Researcher: The target is an anti-sigma factor from an unclassified Bosea bacterium, and the sequence may be only one domain of it. Anti-sigma factors regulate transcription by holding sigma factors in check.
Target sequence: MTGSARDTLLARDLLSAHLRSLQQESPIQVASSDAHTVKPWFAGKVDFSPEVRDLAAQGYPLLGGRLDTIAGRRVGVLVYKRRLHLINVFAWASDAPDTAPALTKRNGYNLLSWTRGGVVYTAVSDLDGDELKQLSQML
The binder is a minibinder of 89 residues.
Starting binder sequence: MRSRRAQILEAMVAYLVARERGESLAEARERFPDRVPEEELRREFEEMGRRHGFRPGNVTLEDMIEEFEFKADRDPVAAEYLERLRAAA

The two are predicted to dock like this:
């Protein structure tokens, strides 16, 4: 599969998972607290340690975390909120080198992807793209 | 007369005001008179949930104010309703 075709299928799967989470009773399996409960919750559940930061003081409160499946692989999800908008930050281990955030738009949703420290992150939301980029810079 | 979008917005404000102040929806509607039936308002909240992740229990009046503040320079309707939202807070 070519890189472009793979990226398109991945974006479709990520958006689908995002939309499904919006229809669930709760988008989280572990609730955030000021004691950083989300990062330890991932231990033993995923094969990497995601960067987890509560950004409530910056206007992006961390609601919690969950597990999900993207393209047949188990991924971690950090769930943020910005005003009325839910933000899913999907995360999984990767051998890929670090990359700057790259924005893709699909069906009125923004998908912002970056790789940092052996982890691929993709933030998915209908939040304004510049505000989504601000979140990526603070993680 | 106000557009349907404005009527729906006013109905959502009435709901959030009622919840925030612990009053009935009927009481809040005295301040924010709208003509949106409760079933239509419920459908609009559900649509916001499907699109944004909005849940009535998780969205505050302050969240609405901040969203309209963000939009005010780009949307004259948002700028107009920002004053009403602040008065309700």
Where on the target does it sit?

Modeller: On a patch built around a strand and loop running from the target's Lys81 to Leu86, with Leu22 and Glu25 on one side and Tyr109, Asp126, Asp128 and Glu131 completing it. The patch mixes positive charge, negative charge and exposed leucine. The binder meets it mainly with helices 3 and 4 and the loop between them. Structures and binding effects alike are computed, the latter from a model's own scoring of the interface; nothing here is measured.

Researcher: What happens to affinity when Met48 to Thr, Gly49 to Phe, Glu66 to Gln and Glu67 to Gln go into the starting binder together?

Modeller: Predicted affinity falls sharply, so the starting binder remains the best design so far. On helix 4, Glu67 forms a salt bridge with the target's Arg83, hydrogen-bonds to His85 and packs against Leu84, while Glu66 lies against Arg83. Met48 and Gly49, on helix 3, make only slight contacts. The mutant has no reliable predicted pose. Glutamine carries no charge, so losing the attraction to Arg83 probably contributes, but four replacements share the blame.

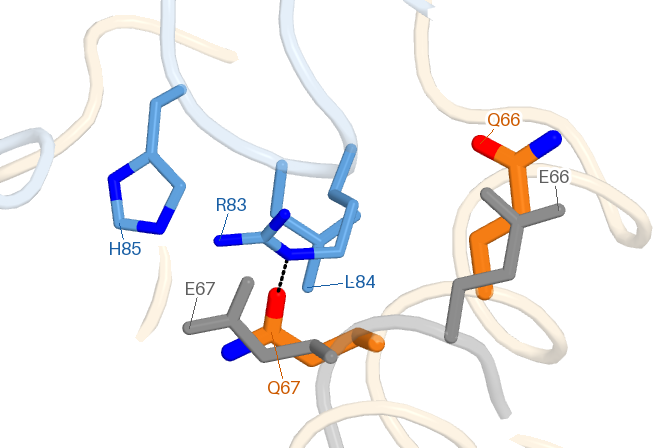
Glu66 to Gln and Glu67 to Gln near the target's Arg83, Leu84 and His85, with old side chains gray, new ones orange and target residues blue. Throughout, dashed lines are the polar contacts of just the one model drawn; the text follows the consensus of the predictions, so the two can differ.

Researcher: Rate Arg50 to Tyr with His52 to Arg as a modification to the binder's binding.

Modeller: Harmful, most likely, and by a wide margin; neither replacement is kept. Both residues are on helix 3. Arg50 only grazes Leu22, Gln23 and Tyr109 of the target. His52 does more: its backbone pairs with that of Leu86, and its side chain hydrogen-bonds to Asp126. The model finds no dependable placement for the mutant. Arginine could still attract Asp126, so charge alone doesn't explain the loss; its greater bulk may fit poorly.

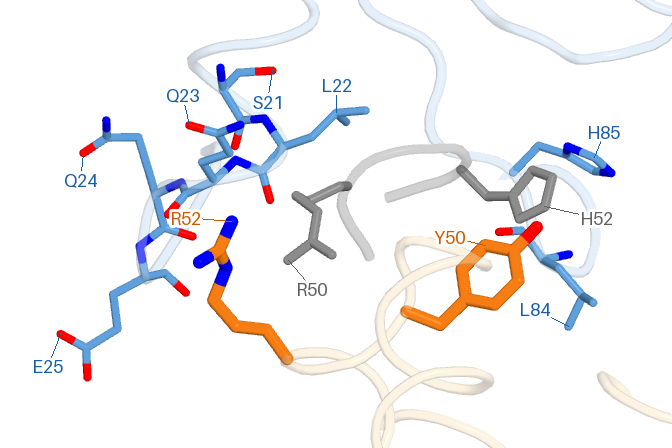
His52 to Arg and Arg50 to Tyr, with the mutant laid onto the earlier design's pose, near the target's Ser21 to Glu25, Leu84 and His85.

Researcher: Could Asn58 to Asp, Met64 to Phe and Glu83 to Ala cost the binder some of its grip?

Modeller: No, the predicted grip tightens, and all three replacements are carried forward. On helix 4, Met64 only brushes the target's Leu84, whereas Phe64 packs against it. His52 also gains packing on Leu84. Residue 58, in the loop before helix 4, touches Lys81 lightly before and after, and residue 83, on helix 5, has no steady contact. The larger aromatic side chain meeting a leucine is a likely contributor, though the trial doesn't isolate it.

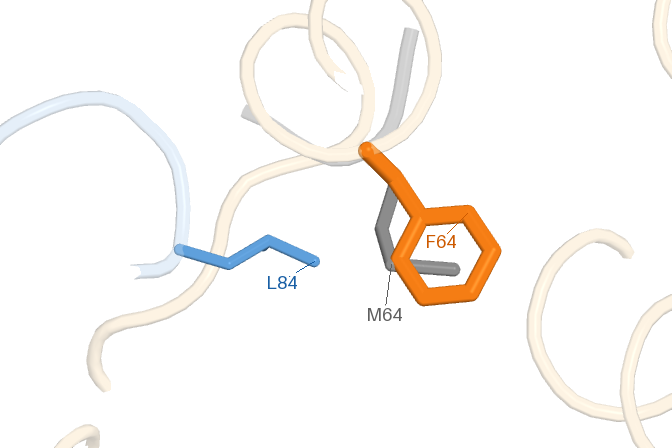
Met64 to Phe beside the target's Leu84.

Researcher: Characterise the binding outcome of Gly53 to Ala with Phe70 to Ala, made in that new best design.

Modeller: Impaired binding, by a large predicted margin, so both are dropped. Gly53, in the loop after helix 3, lightly touches the target's Leu22 and Leu86. Phe70, on helix 4, packs across Arg83, Asp128 and Glu131. The mutant has no trustworthy pose. Alanine is far smaller than phenylalanine and can't cover the same surface, which probably hurts, but the change at Gly53 can't be separated from it.

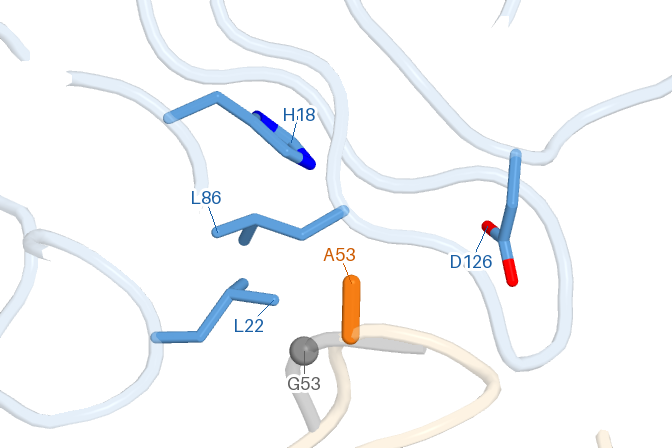
Gly53 to Ala near the target's His18, Leu22, Leu86 and Asp126.

Researcher: What happens to affinity when Arg5 to Glu, Pro37 to Gly and Ala88 to Leu are introduced?

Modeller: Predicted affinity rises, and the three replacements join the best design so far. Residue 5 is on helix 1, residue 37 in a loop and residue 88 on helix 5. None has a steady contact with the target before or after, so the contacts don't explain the gain, and nothing shows which replacement matters.

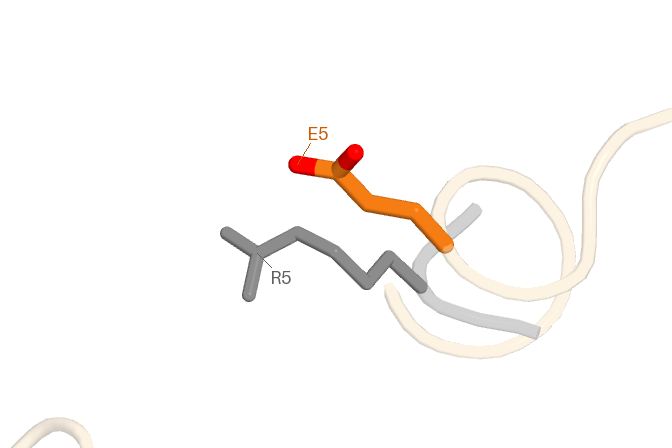
Arg5 to Glu, with no target residue close enough to be drawn.

Researcher: Rate Glu10 to Met with Phe64 to Met, the second of which restores the starting residue.

Modeller: Harmful, most likely, and strongly so; Glu10 and Phe64 stay. Residue 10, on helix 1, stays clear of the target in both versions. At position 64, methionine still packs on the target's Leu84, as phenylalanine does. The contact list therefore doesn't account for the drop. Loss of the aromatic ring may matter, but the helix 1 replacement could contribute too.

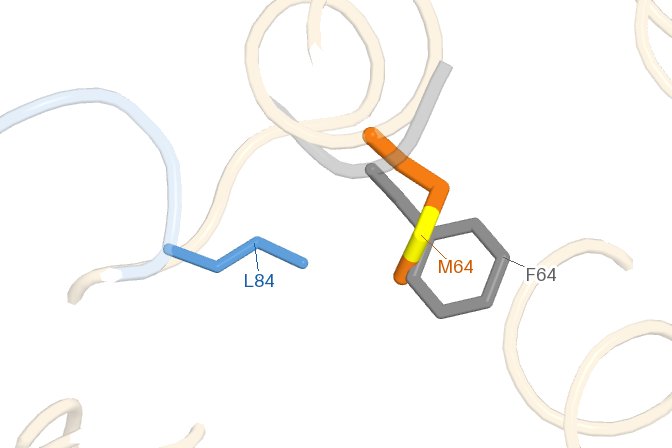
Phe64 to Met beside the target's Leu84.

Researcher: Could Val17 to Ile, Gly37 to Pro and Phe70 to Met cost the binder some of its grip?

Modeller: Yes, the predicted grip loosens greatly, and the mutant is set aside. Val17, on helix 1, and Gly37, in its loop, have no steady target contact in either version. At position 70, methionine keeps packing on the target's Arg83 but loses Asp128 and Glu131. A flexible, non-aromatic side chain is probably a poorer cover for this charged surface, although the other two replacements may also play a part.

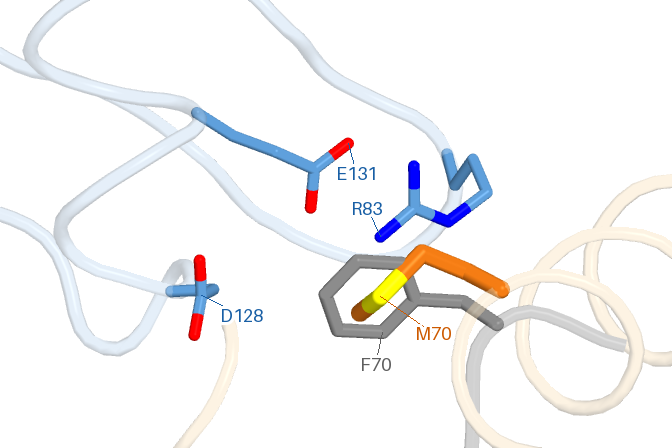
Phe70 to Met near the target's Arg83, Asp128 and Glu131.

Researcher: Characterise the binding outcome of Gly53 to Leu, Arg55 to His and Arg74 to Asn.

Modeller: Impaired binding, with a large predicted drop; none is kept. Leu53 gains packing on the target's Leu84. In the same loop, Arg55 has side-chain hydrogen bonds to the backbone of Gln24 and Glu25, but His55 only grazes Glu25. Arg74, also in a loop, has no steady contact before or after. Elsewhere, Arg51 loses its backbone hydrogen bond to Tyr109, and His52 loses packing on His85. The added greasy contact probably doesn't repay those polar losses.

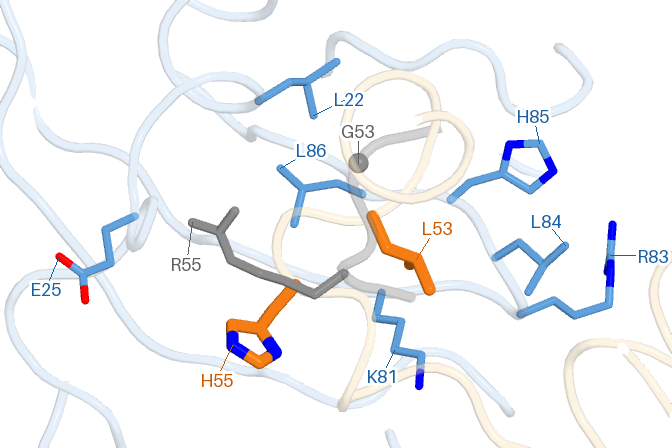
Gly53 to Leu and Arg55 to His near the target's Leu22, Glu25 and Lys81 to Leu86.

Researcher: What happens to affinity when Arg50 to Tyr, Gly53 to Lys and Glu66 to Asp are combined?

Modeller: Predicted affinity falls steeply, and the best design so far stands. Tyr50 just touches the target's Gln23, and Lys53 lightly reaches Leu84, His85 and Asp126. Asp66 still packs on Arg83. Meanwhile His52 loses both its backbone pairing with Leu86 and its hydrogen bond to Asp126. A bulky side chain at position 53 may disturb its neighbour His52, but the trial can't assign the fault.

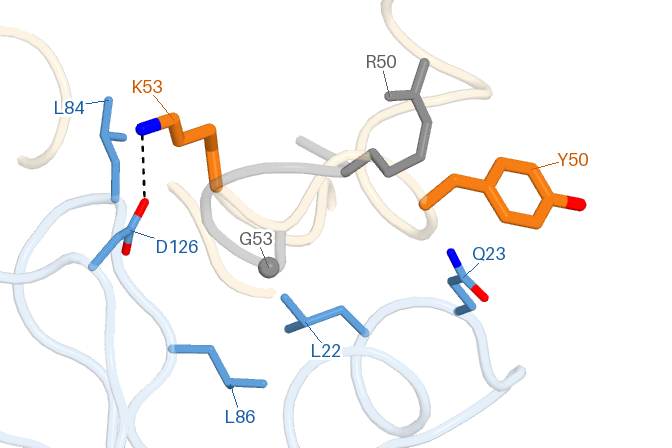
Gly53 to Lys and Arg50 to Tyr near the target's Leu22, Gln23, Leu84, Leu86 and Asp126.

Researcher: Rate Asp34 to Asn with Gly57 to Glu.

Modeller: Beneficial, most likely, and both are carried forward. Both positions are in loops without steady target contact, before or after. Elsewhere, Asp63 gains packing on the target's Leu84, while Arg55 gives up its hydrogen bonds to the backbone of Gln24 and Glu25. With one contact gained and others lost, the reason stays unclear. The result does suggest that Arg55's hydrogen bonds are dispensable here.

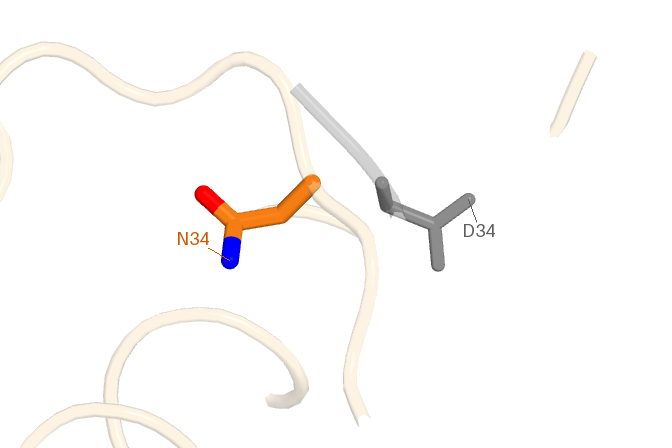
Asp34 to Asn, with no target residue close enough to be drawn.

Researcher: Could Arg50 to His, Arg55 to Asp and Glu66 to Asp cost this design some of its grip?

Modeller: Yes, the predicted grip loosens badly, so the three are rejected. Arg50 and Arg55 make only light contacts, the latter with the target's Glu25, while Glu66 packs on Arg83. The mutant loses its confident placement. Asp55 would put negative charge near Glu25, a plausible source of repulsion, but the other replacements cloud the reading.

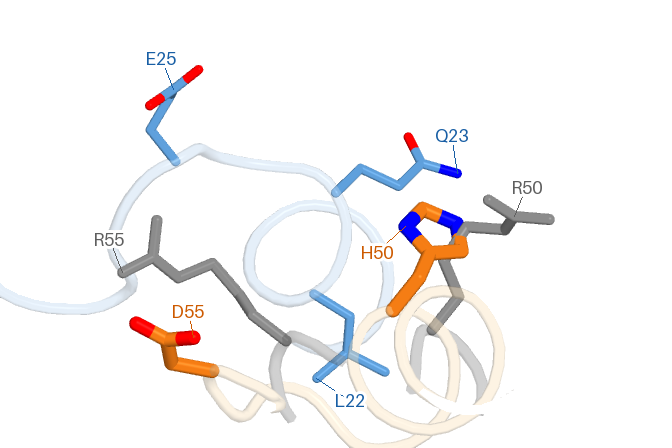
Arg50 to His and Arg55 to Asp near the target's Leu22, Gln23 and Glu25.

Researcher: Characterise the binding outcome of Arg55 to Phe, Phe64 to Tyr and Glu66 to Asp.

Modeller: Impaired binding, again by a large predicted margin; the best design so far is unchanged. Phe55 packs on the target's Glu25, Tyr64 still packs on Leu84, and Asp66 still packs on Arg83. What disappears is packing on Leu84 by His52 and Asp63. Tyrosine's added polar group may suit the leucine less well, but no single replacement can be blamed.

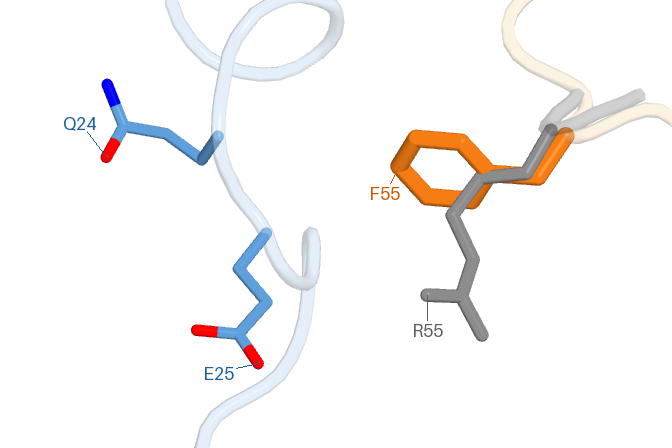
Arg55 to Phe near the target's Gln24 and Glu25.

Researcher: What happens to affinity with Asp63 to Asn, Glu66 to Gln and Phe70 to Leu, all on helix 4?

Modeller: Predicted affinity falls heavily, and all three are discarded. Asp63 forms a salt bridge with the target's Lys81, Glu66 packs on Arg83, and Phe70 covers Arg83, Asp128 and Glu131. No convincing pose survives. The mutant removes two negative charges facing a positive patch, as well as an aromatic ring, so weaker charge attraction is a reasonable partial explanation.

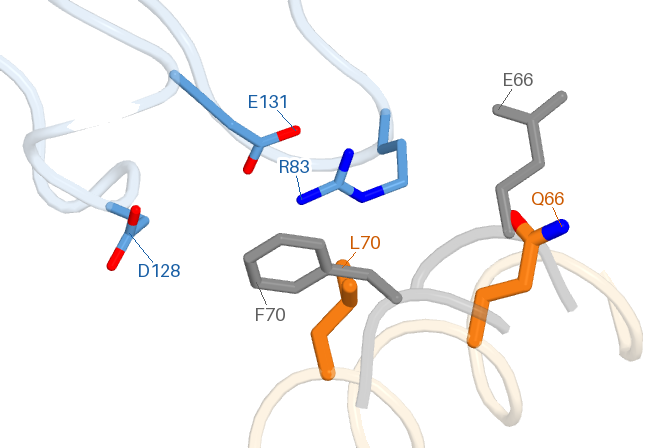
Phe70 to Leu and Glu66 to Gln near the target's Arg83, Asp128 and Glu131.

Researcher: Rate Arg50 to His with Asp63 to Asn.

Modeller: Harmful, most likely, with a large drop; neither is retained. Arg50 makes only light contacts, while Asp63 holds the salt bridge to the target's Lys81 and packs on Arg83 and Leu84. The predicted placement becomes unreliable. Asparagine is close to aspartate in size but uncharged, so the missing charge is the likelier problem at 63, with Arg50 to His as a possible accomplice.

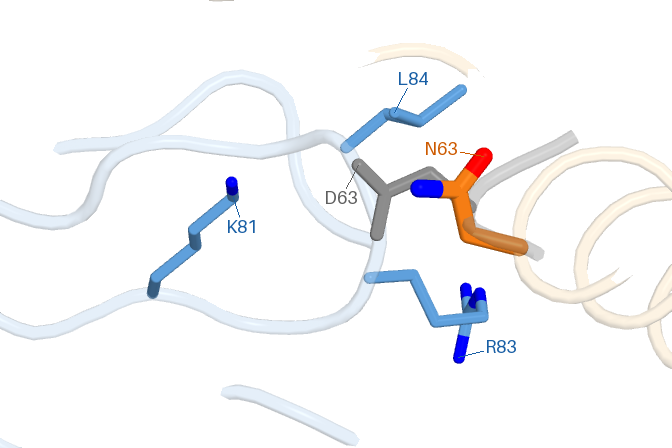
Asp63 to Asn near the target's Lys81, Arg83 and Leu84.

Researcher: Could Arg55 to Asn, Glu66 to Asp and Glu67 to Gln cost the binder some of its grip?

Modeller: Yes, the grip is predicted to loosen severely, and the mutant goes no further. Arg55 only brushes the target's Glu25, and Glu66 packs on Arg83. Glu67 has the richest role, with its salt bridge to Arg83 and hydrogen bond to His85. The model can't place the mutant with confidence. Neutralising Glu67 probably weakens the hold on Arg83, though the effect isn't isolated.

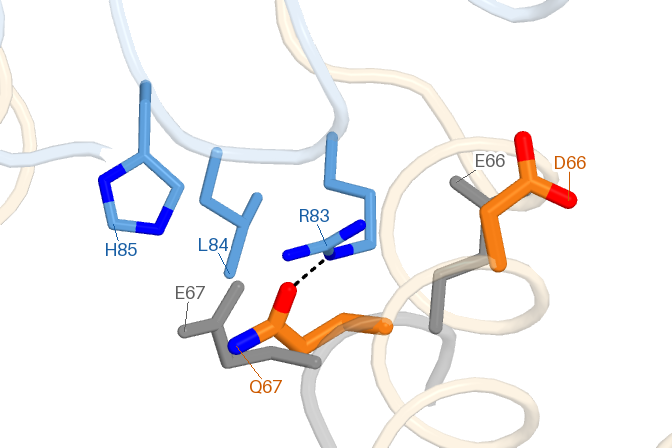
Glu67 to Gln and Glu66 to Asp near the target's Arg83, Leu84 and His85.

Researcher: Characterise the binding outcome of Arg50 to Gln, Glu66 to Arg and Phe70 to Met.

Modeller: Impaired binding, by a wide predicted margin, so nothing changes in the best design so far. Glu66 and Phe70 both pack on the target's Arg83; Arg50 contributes only light touches. The mutant's pose is not dependable. Arg66 would set positive charge against positive charge, a likely source of repulsion, while Phe70 to Met also removes an aromatic ring.

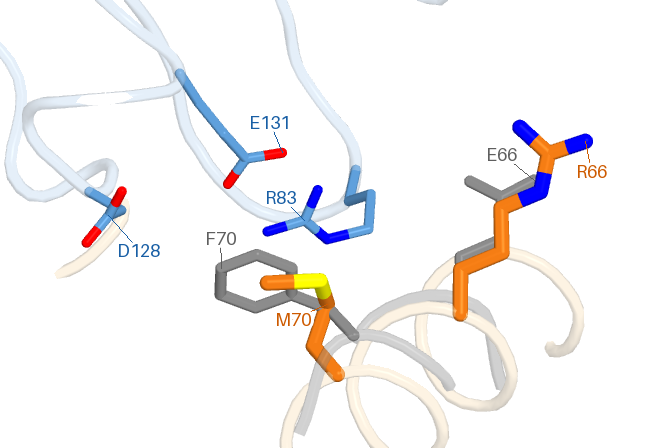
Phe70 to Met and Glu66 to Arg near the target's Arg83, Asp128 and Glu131.

Researcher: What happens to affinity when Val36 to Leu, Glu46 to Arg, Glu80 to Arg and Tyr81 to Leu are introduced?

Modeller: Predicted affinity rises, and all four are carried forward. Residue 36 is in a loop, 46 on helix 3, and 80 and 81 on helix 5. None has a steady target contact in either version. The one listed change is a loss: Asp63 no longer packs on the target's Leu84. The contacts therefore don't explain the gain.

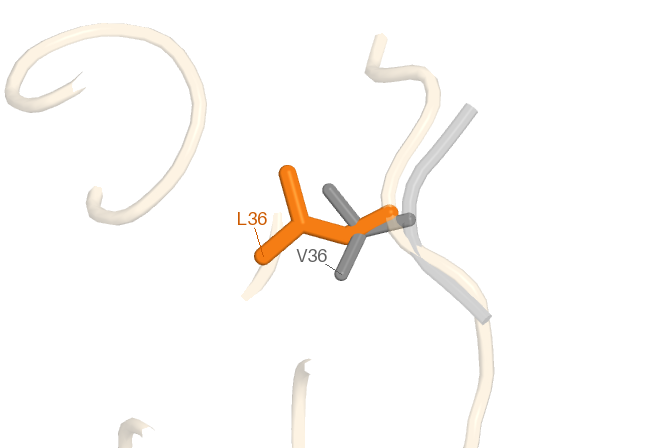
Val36 to Leu, with no target residue close enough to be drawn.

Researcher: Rate Arg50 to His, Gly53 to Ala, Val59 to Leu and Phe64 to Trp.

Modeller: Harmful, most likely, and strongly so; the four are dropped. Yet several contacts grow: Ala53 packs on the target's Leu22 and Leu86, Leu59 on Leu84, and the binder's Phe54 on Leu63. Trp64 keeps its packing on Leu84, and His52 gains hydrogen bonds to His85 and the backbone of Leu84. Against that, the backbone hydrogen bonds from Arg51 to Tyr109 and between His52 and Leu86 vanish. Losing those anchors may outweigh the extra packing.

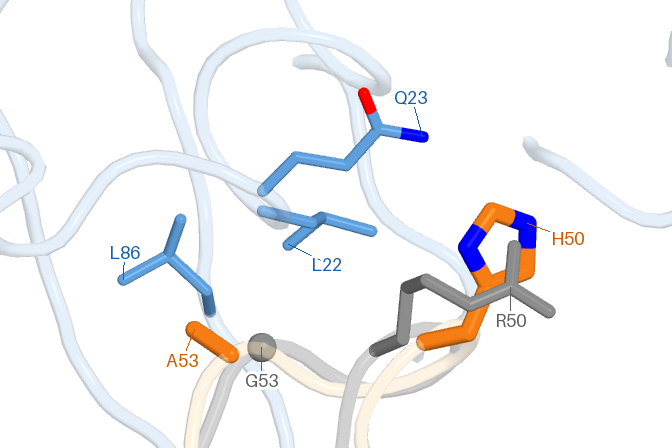
Gly53 to Ala and Arg50 to His near the target's Leu22, Gln23 and Leu86.

Researcher: Could His52 to Asn, Gly53 to Phe and Glu67 to Phe cost the binder some of its grip?

Modeller: Yes, the predicted grip loosens greatly, and none is adopted. His52 pairs with the target's Leu86 through its backbone, bonds to Asp126 and packs on Leu84 and His85. Gly53 touches lightly, and Glu67 holds Arg83 and His85. No credible pose remains. Phe67 can't form a salt bridge, a probable part of the loss alongside the changes at 52 and 53.

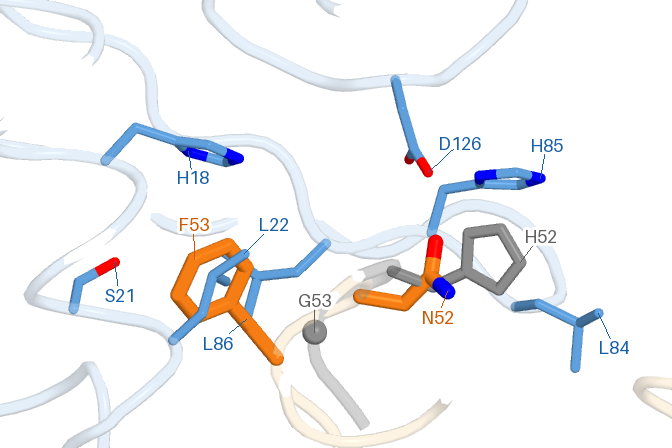
His52 to Asn and Gly53 to Phe, with the mutant laid onto the earlier design's pose, near the target's His18, Ser21, Leu22, Leu84 to Leu86 and Asp126.

Researcher: Which design finishes as the overall best?

Modeller: The one completed by the Val36, Glu46, Glu80 and Tyr81 replacements, predicted to bind far better than the start.
Final binder sequence: MRSREAQILEAMVAYLVARERGESLAEARERFPNRLGEEELRREFREMGRRHGFRPEDVTLEDFIEEFEFKADRDPVAARLLARLRALA

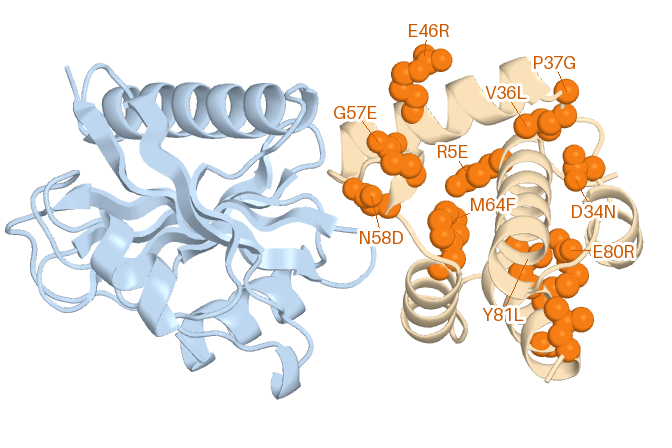
The whole final complex, with the target pale blue, the binder pale orange and the side chains that differ from the start as orange spheres.

Researcher: What does this target want from a binder?

Modeller: The predictions favor negative charge on helix 4 against the target's Lys81 and Arg83. Asp63 and Glu67 supply salt bridges, and Glu66 packs on Arg83. Every replacement tried at these three positions sits in a losing mutant, including the shorter, still-charged aspartate at 66.

They also favor phenylalanine at 64 against Leu84, and at 70 across Arg83, Asp128 and Glu131. Methionine, tyrosine and tryptophan fare worse at 64, as do alanine, leucine and methionine at 70, always with companion replacements.

Around the loop, it seems wise to keep His52, with its ties to Leu86 and Asp126, and the small Gly53; no substitute at either appears in a winning mutant. Arg50 and Arg55 also look better left alone, though their contacts are light and the evidence is indirect.

Avoid neutral or positive side chains facing Arg83, and don't trade the backbone hydrogen bonds of Arg51 and His52 for extra greasy packing. Finally, leave room for changes away from the interface: several sets accompany predicted gains that the contacts can't explain, and which members matter remains unknown.